# Mutating a nanobody against a bacterial cupin

Target, a bacterial cupin: MATHFTVPHAHFTTGMSVYPVGEGAPMHKHNCDEQVTLLEGTGECEIGGVITPLAYLDSTYIPAGIFHCFRNMGTTPMRILWVYDTVRVTRTFAADGIEVEHLSPADLMGNALSQ

Starting nanobody (VHH): QVQLVESGGGSVQAGGSLRLSCAASGSISSIKTMAWFRQAPGKGREGVAVIDDKSYYADAVKGRFTISQDNAKNTLYLQMNSLKPEDTAMYYCAAVVIESSFGLYYFIYIEQYWGQGTQVTVSS

The site has two main parts. The binder's CDR3 runs alongside a target strand, pairing with the backbone of Thr14, Met16 and Val18. The binder's CDR1, CDR2 and framework meet the target's C-terminal segment, from Pro105 to Gln115, which includes helical residues Leu108 and Met109.

All structures and binding outcomes here are computational predictions, and none comes from an assay. Residues are numbered sequentially along each chain, not by an antibody scheme. Each mutant is made from the working design, the best binder predicted up to that point, and is compared with it.

## CDR3 and the target strand

Y105G renders the binder more potent at binding the target in the prediction. Binder Tyr105 only grazes target Val7, and the glycine only grazes Thr3, while binder Ile110 loses contact with target Leu103. The contacts do not explain the gain, though glycine may let the loop bend more easily. This mutant becomes the working design.

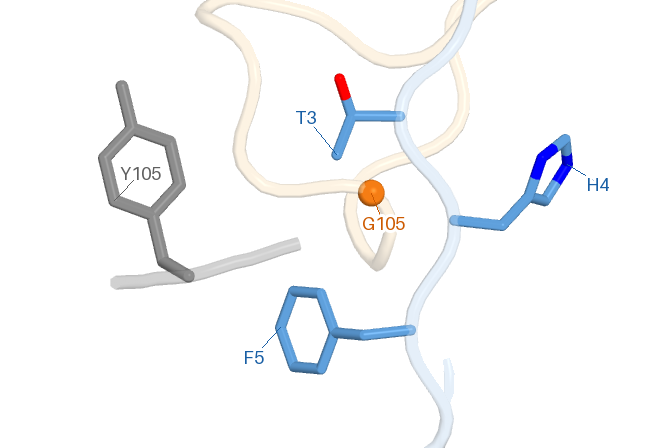
Y105G near target Thr3, His4 and Phe5, with the old binder laid onto the new pose; in close-ups the old side chain is gray, the new one orange and target residues blue. In every panel, a dashed line is a polar contact in that particular model; the description keeps to bonds found in a majority of the models.

In silico, the S55T/E111K mutant's affinity declines sharply relative to the working design. Binder residue 55 still brushes target Gln115, and Lys111 lies against target Val18 as the glutamate does. These contacts offer no explanation. The charge reversal is a plausible cause, but its effect cannot be separated from that of S55T.

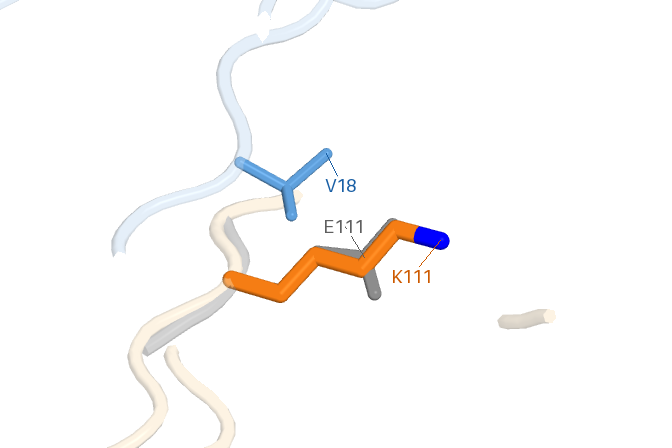
E111K beside target Val18.

F107L likely makes the nanobody a looser binder than the working design. Binder Phe107 covers target Thr14, Gly15, Met16 and Leu81, and leucine keeps all but Leu81. Because Gly15 has no side chain, it probably leaves a flat patch that a broad ring covers better than a branched chain.

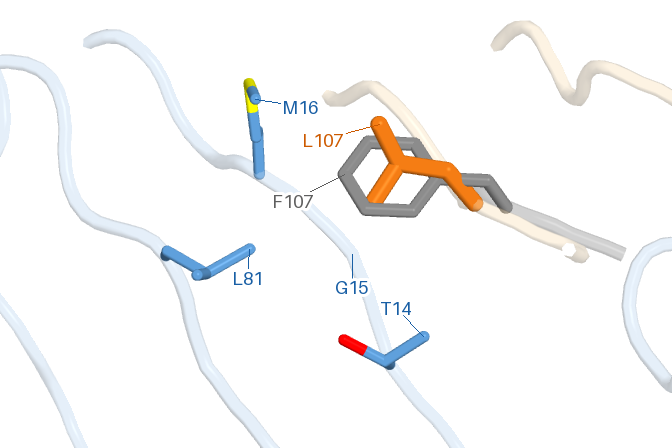
F107L with target Thr14, Gly15, Met16 and Leu81.

When introduced into this binder, I98L/S101D/Q112Y improves predicted binding. Binder Gln112 only skims target Val18, Tyr19 and Pro20, whereas Tyr112 forms a hydrogen bond to the backbone of target Leu108. Binder residue 98 goes from resting on Leu108 to lightly touching it and Leu103, and residue 101 has no steady contact in either form. The new hydrogen bond is an appealing explanation, but no mutant isolates it. All three mutations enter the working design.

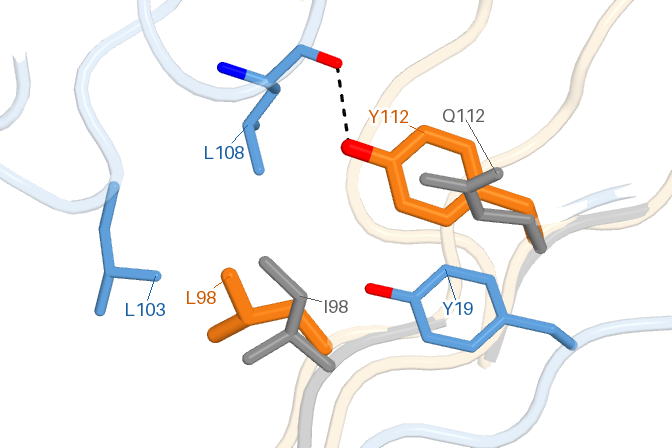
Q112Y and I98L with target Tyr19, Leu103 and Leu108.

I108G/Y112F is predicted to render the binder far less potent. The mutant cannot be placed reliably on the target, so its contacts are unknown. In the working design, binder Ile108 pairs with the backbone of target Thr14 and Met16 and sets its side chain against Trp82 and Leu103. Glycine removes that side chain and may loosen the strand, while Y112F removes the hydroxyl available to bond with target Leu108. Either loss could contribute.

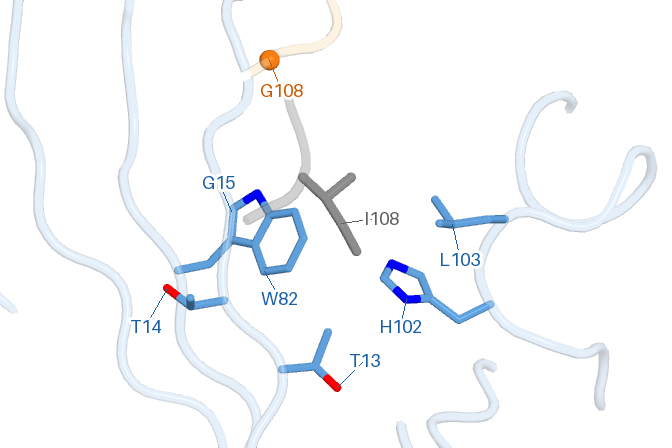
I108G near target Thr14, Trp82 and Leu103, with the mutant laid onto the earlier design's pose.

The computed affinity of S55P/E111L falls far below that of the working design, again without a dependable binding arrangement. Before mutation, binder Ser55 brushes target Ser114 and Gln115, and Glu111 rests on target Val18. Leucine might seem a good partner for valine, but it removes a charge, and proline may distort CDR2. The two effects remain entangled.

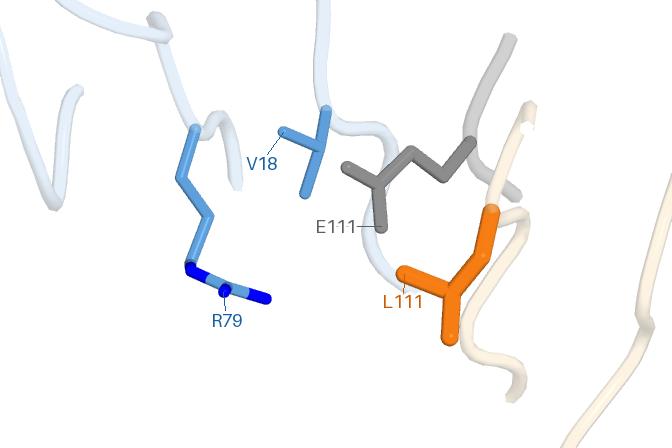
E111L near target Val18 and Arg79.

## The helix face and the strand's side chains

T33Y/L98G/Y112F likely makes the nanobody a much looser binder. Binder Tyr33 meets target Leu108 more fully than threonine does, but Gly98 gives up the light contacts with target Leu103 and Leu108. Binder Phe112 lies against Leu108 without the tyrosine's hydrogen bond, and binder Trp114 leaves target Glu23. Extra aromatic contact with the helix apparently cannot offset these losses.

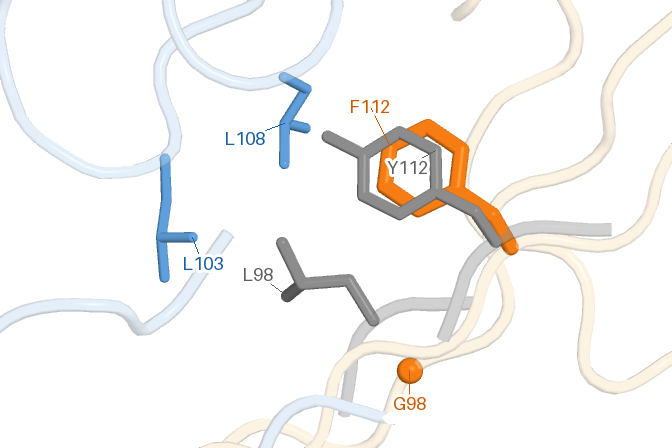
Y112F and L98G with target Leu103 and Leu108.

F107N severely impairs modelled binding. The asparagine only grazes target Thr14 and Gly15, and the phenylalanine's contacts with Met16 and Leu81 disappear. Gains elsewhere, including backbone pairing between binder Tyr112 and target Val18, do not compensate. A small polar side chain does worse than leucine here, suggesting that this patch needs hydrophobic coverage.

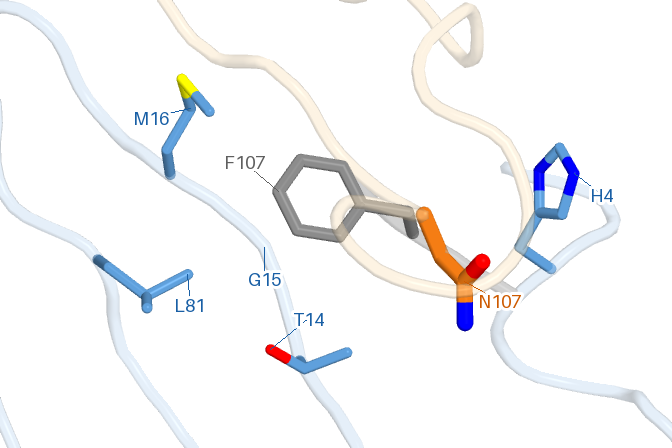
F107N with target Thr14, Gly15, Met16 and Leu81.

D52A/L104F/E111G renders the binder far less potent in the model. Binder residue 52 still brushes target Pro105, and residue 104 still has no steady partner, but Gly111 keeps only a faint contact with target Val18. Binder Tyr112 trades its bond to target Leu108 for contacts with Val18 and Tyr19, and binder Tyr56 leaves target Leu113. Every mutant that replaces Glu111 fares poorly, although each carries other mutations too.

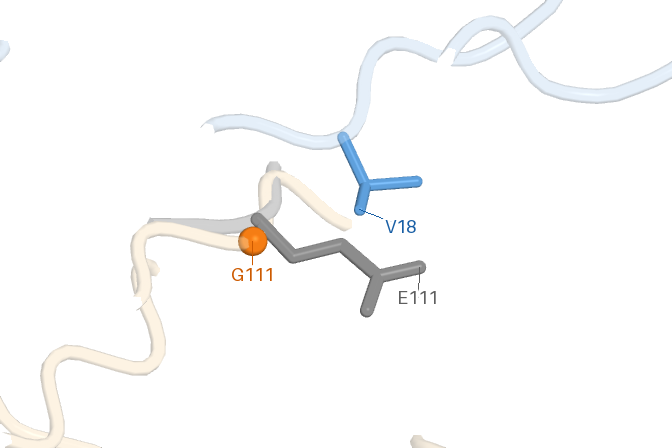
E111G beside target Val18.

In silico, the affinity of T33I/Y109M drops steeply. Binder Ile33 reaches target Pro105, Leu108 and Met109, where threonine only grazes Leu108. On the strand, however, binder Tyr109 spans target Met16 and Val18, and methionine retains only Met16. The lost coverage may outweigh the added helix contacts, though this pair alone cannot establish that.

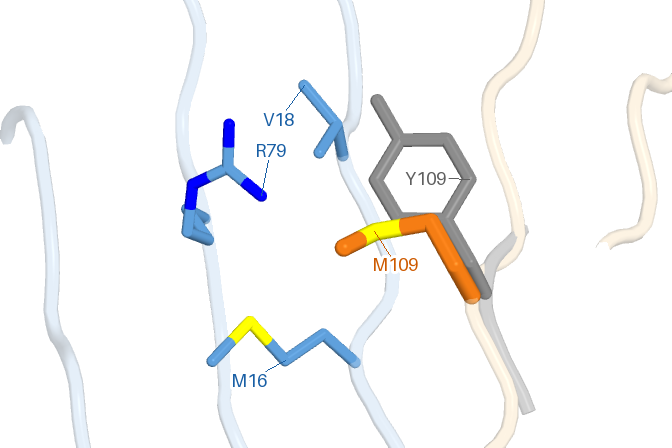
Y109M with target Met16, Val18 and Arg79.

V50W/Y57M likely makes the nanobody a looser binder. The binder shifts on the target, and residue 50 moves from target Met109 and Leu113 to Pro105, Ala106 and Met109. Binder Met57 lacks the tyrosine's backbone pairing with target Ser114, and binder Gly47 loses its hydrogen bond to target Asn111. The bulky tryptophan may displace the C-terminal segment, but Y57M could also be responsible.

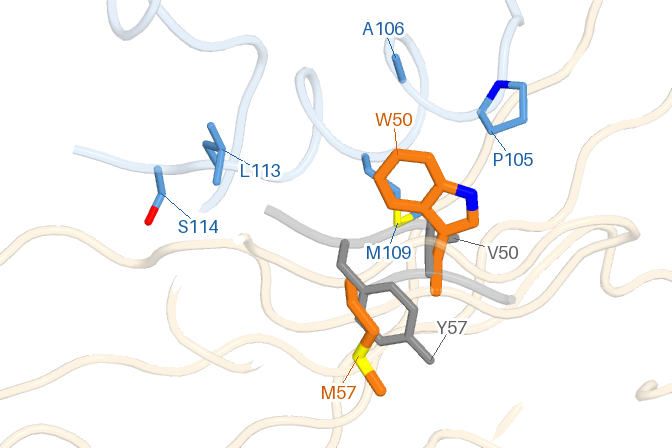
V50W and Y57M with target Pro105, Ala106, Met109, Leu113 and Ser114.

When introduced alone, Y109L greatly impairs predicted binding. Like methionine, leucine keeps target Met16 and loses Val18, and new contacts elsewhere do not make up the difference. This mutant isolates the position: hydrophobic character is not enough, and the reach of the tyrosine ring across both target residues probably matters.

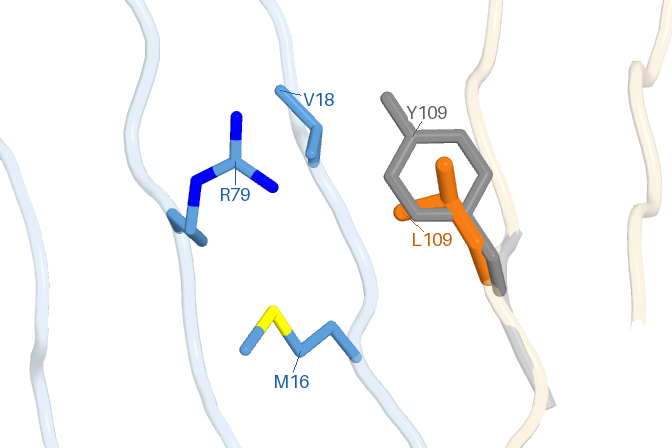
Y109L with target Met16, Val18 and Arg79.

Y57N/F107A/Y112F is expected to render the binder much less potent. No trustworthy complex emerges, so only the former contacts can be described. The mutations remove the binder's ring over target Gly15 and Leu81, delete the hydroxyl near target Leu108, and alter the residue paired with target Ser114. The result agrees with the other substitutions of Phe107, without singling out the alanine.

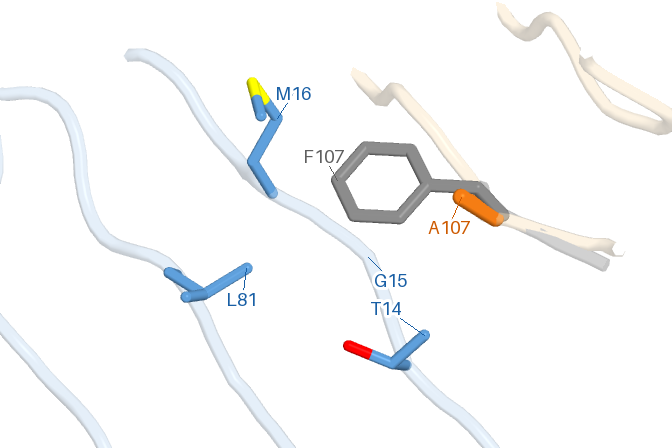
F107A with target Thr14, Gly15, Met16 and Leu81.

## Between the strand and the helix

The computed affinity of V96I/I110L improves over the working design. Binder Ile96, slightly larger than valine, turns a marginal contact with target Leu108 into a firm one, while Leu110 preserves the backbone pairing with target Met16 and Val18.

The binder also shifts. Its Phe37 and Trp114 gain target Ala112, and its Gly47 bonds to the backbone of target Met109 instead of to Asn111. Binder Ala35 and Lys54 lose target Met109 and Gln115, respectively. A closer fit against the helix may explain the gain, but neither mutation is tested alone. Both join the working design.

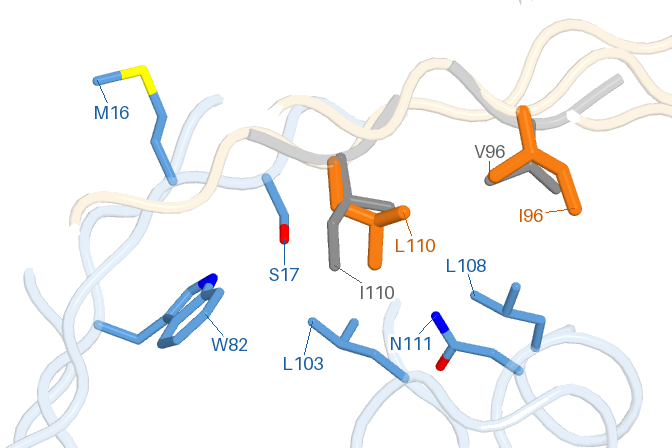
I110L and V96I with target Met16, Ser17, Trp82, Leu103, Leu108 and Asn111.

Y106F/L110H likely makes the nanobody a far looser binder. Binder residue 106 moves from target Val7 to Phe12 and Thr14. Binder His110 keeps the strand pairing and adds a hydrogen bond to target Ser17, but binder Gly47 and Trp114 lose their contacts with target Met109 and Glu23. A polar ring may suit this largely hydrophobic region poorly despite the added bond, though Y106F may share the cost.

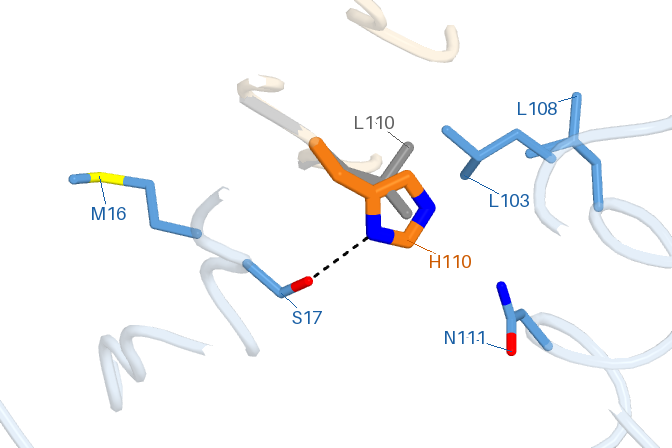
L110H with target Met16, Ser17, Leu103, Leu108 and Asn111.

## The N-terminal edge and the CDR3 strand

S100E has essentially no effect on predicted binding. Binder Ser100 only grazes target Phe5, while the longer glutamate lies against target Thr3 and forms a hydrogen bond with it. A bond at this edge may gain little over the same groups' bonds to water. The working design keeps serine.

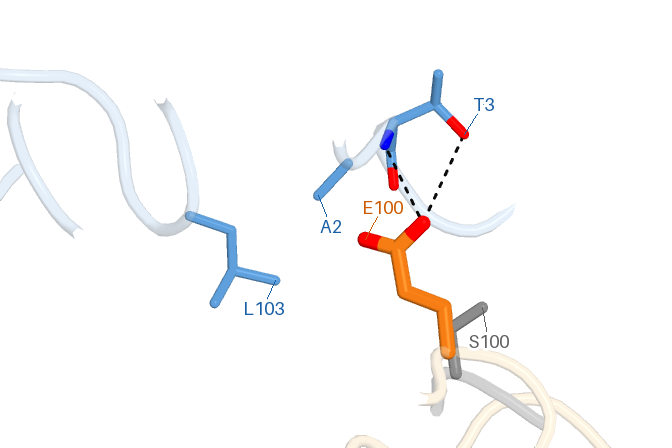
S100E with target Ala2, Thr3 and Leu103.

D52G/G105Y renders the binder less potent in the prediction. Binder residue 52 loses its contact with target Met1, and the restored Tyr105 merely brushes target Val7. Binder Arg45 gains hydrogen bonds to target Ala112 and Ser114, but the contacts of binder Gly47 with target Met109 and binder Trp114 with target Glu23 are lost. The decline fits the earlier preference for Gly105, although D52G may contribute.

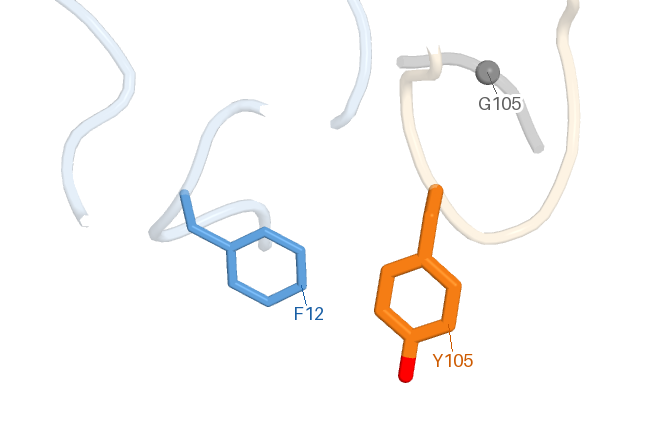
G105Y near target Phe12, with the old binder laid onto the new pose.

In silico, the Y56T/Y106F/F107Y mutant's affinity declines sharply. Binder Thr56 no longer reaches target Pro105, and Phe106 has no steady contact in place of the tyrosine's with target Val7. Binder Tyr107 only skims target Thr14, leaving Gly15, Met16 and Leu81 uncovered. Its hydroxyl may be hard to accommodate on this patch, but the other mutations prevent a firm assignment.

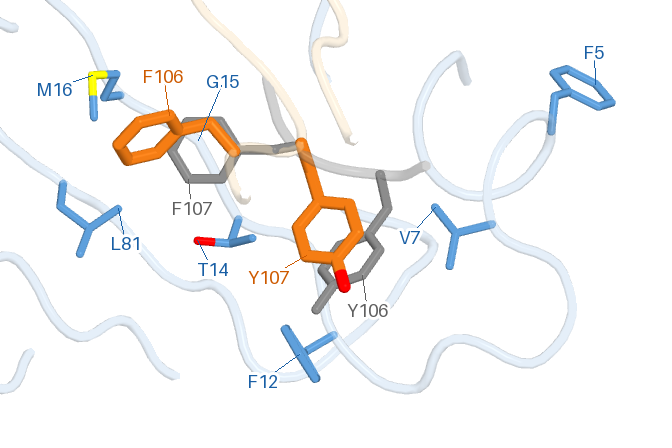
F107Y and Y106F with target Val7, Phe12, Thr14, Gly15, Met16 and Leu81.

Y109N likely makes the nanobody a much looser binder. The asparagine retains only a slight contact with target Met16 and none with Val18. The disturbance spreads along the binder's strand, where Leu110 loses its backbone pairing with Val18 and Glu111 loses contact with the same residue. This suggests that Tyr109 both covers the target strand and helps hold its neighbors in place.

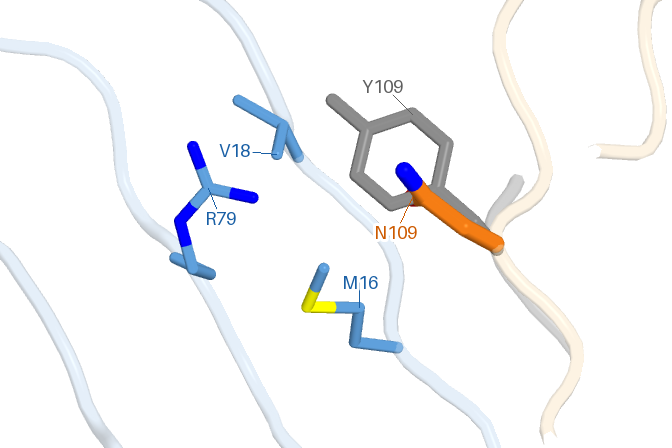
Y109N with target Met16, Val18 and Arg79.

## What the target wants from a binder

The best design overall carries V96I/I98L/S101D/Y105G/I110L/Q112Y. It is predicted to bind far better than the starting nanobody, and its interface is modelled with confidence.

Final sequence: QVQLVESGGGSVQAGGSLRLSCAASGSISSIKTMAWFRQAPGKGREGVAVIDDKSYYADAVKGRFTISQDNAKNTLYLQMNSLKPEDTAMYYCAAIVLESDFGLGYFIYLEYYWGQGTQVTVSS

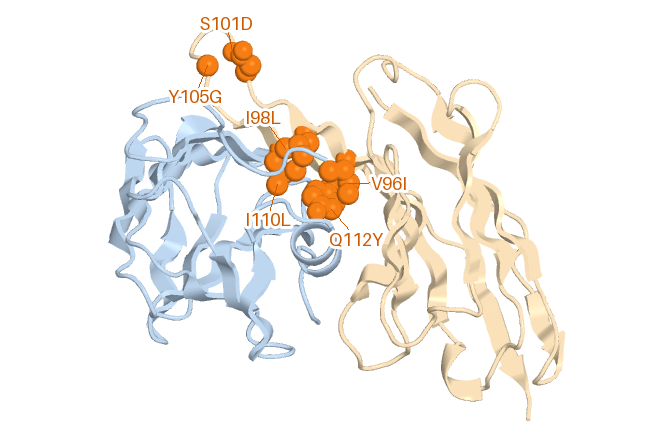
The whole final complex, with the target pale blue, the binder pale orange and the side chains that differ from the start as orange spheres.

The predictions favor a CDR3 that pairs with the target strand, through binder residue 108 to Thr14 and Met16 and through residue 110 to Met16 and Val18. The clearest side-chain preferences are for binder Phe107 over target Gly15 and Leu81, and binder Tyr109 across target Met16 and Val18. Leucine or asparagine alone at either position weakens predicted binding. Glycine is favored over tyrosine at binder position 105.

Other preferences rest on combined mutations and are less certain. They include binder Ile108 against target Phe5, Trp82 and Leu103, leucine at 110 and glutamate at 111. Around the target helix, the predictions favor aliphatic binder residues at 96 and 98, with Tyr112 bonded to the backbone of target Leu108. Binder Phe37, Gly47, Val50 and Tyr56 hold the helix at Pro105 and Met109, while binder Arg45 keeps a salt bridge with target Glu23.

The predictions argue against shrinking the rings at binder positions 107 and 109 or making them small polar residues. More tentatively, they disfavor removing the Tyr112 hydroxyl, replacing Glu111 or adding bulk at position 50. An added hydrogen bond or contact does not by itself improve predicted binding, particularly when coverage of the target strand is lost.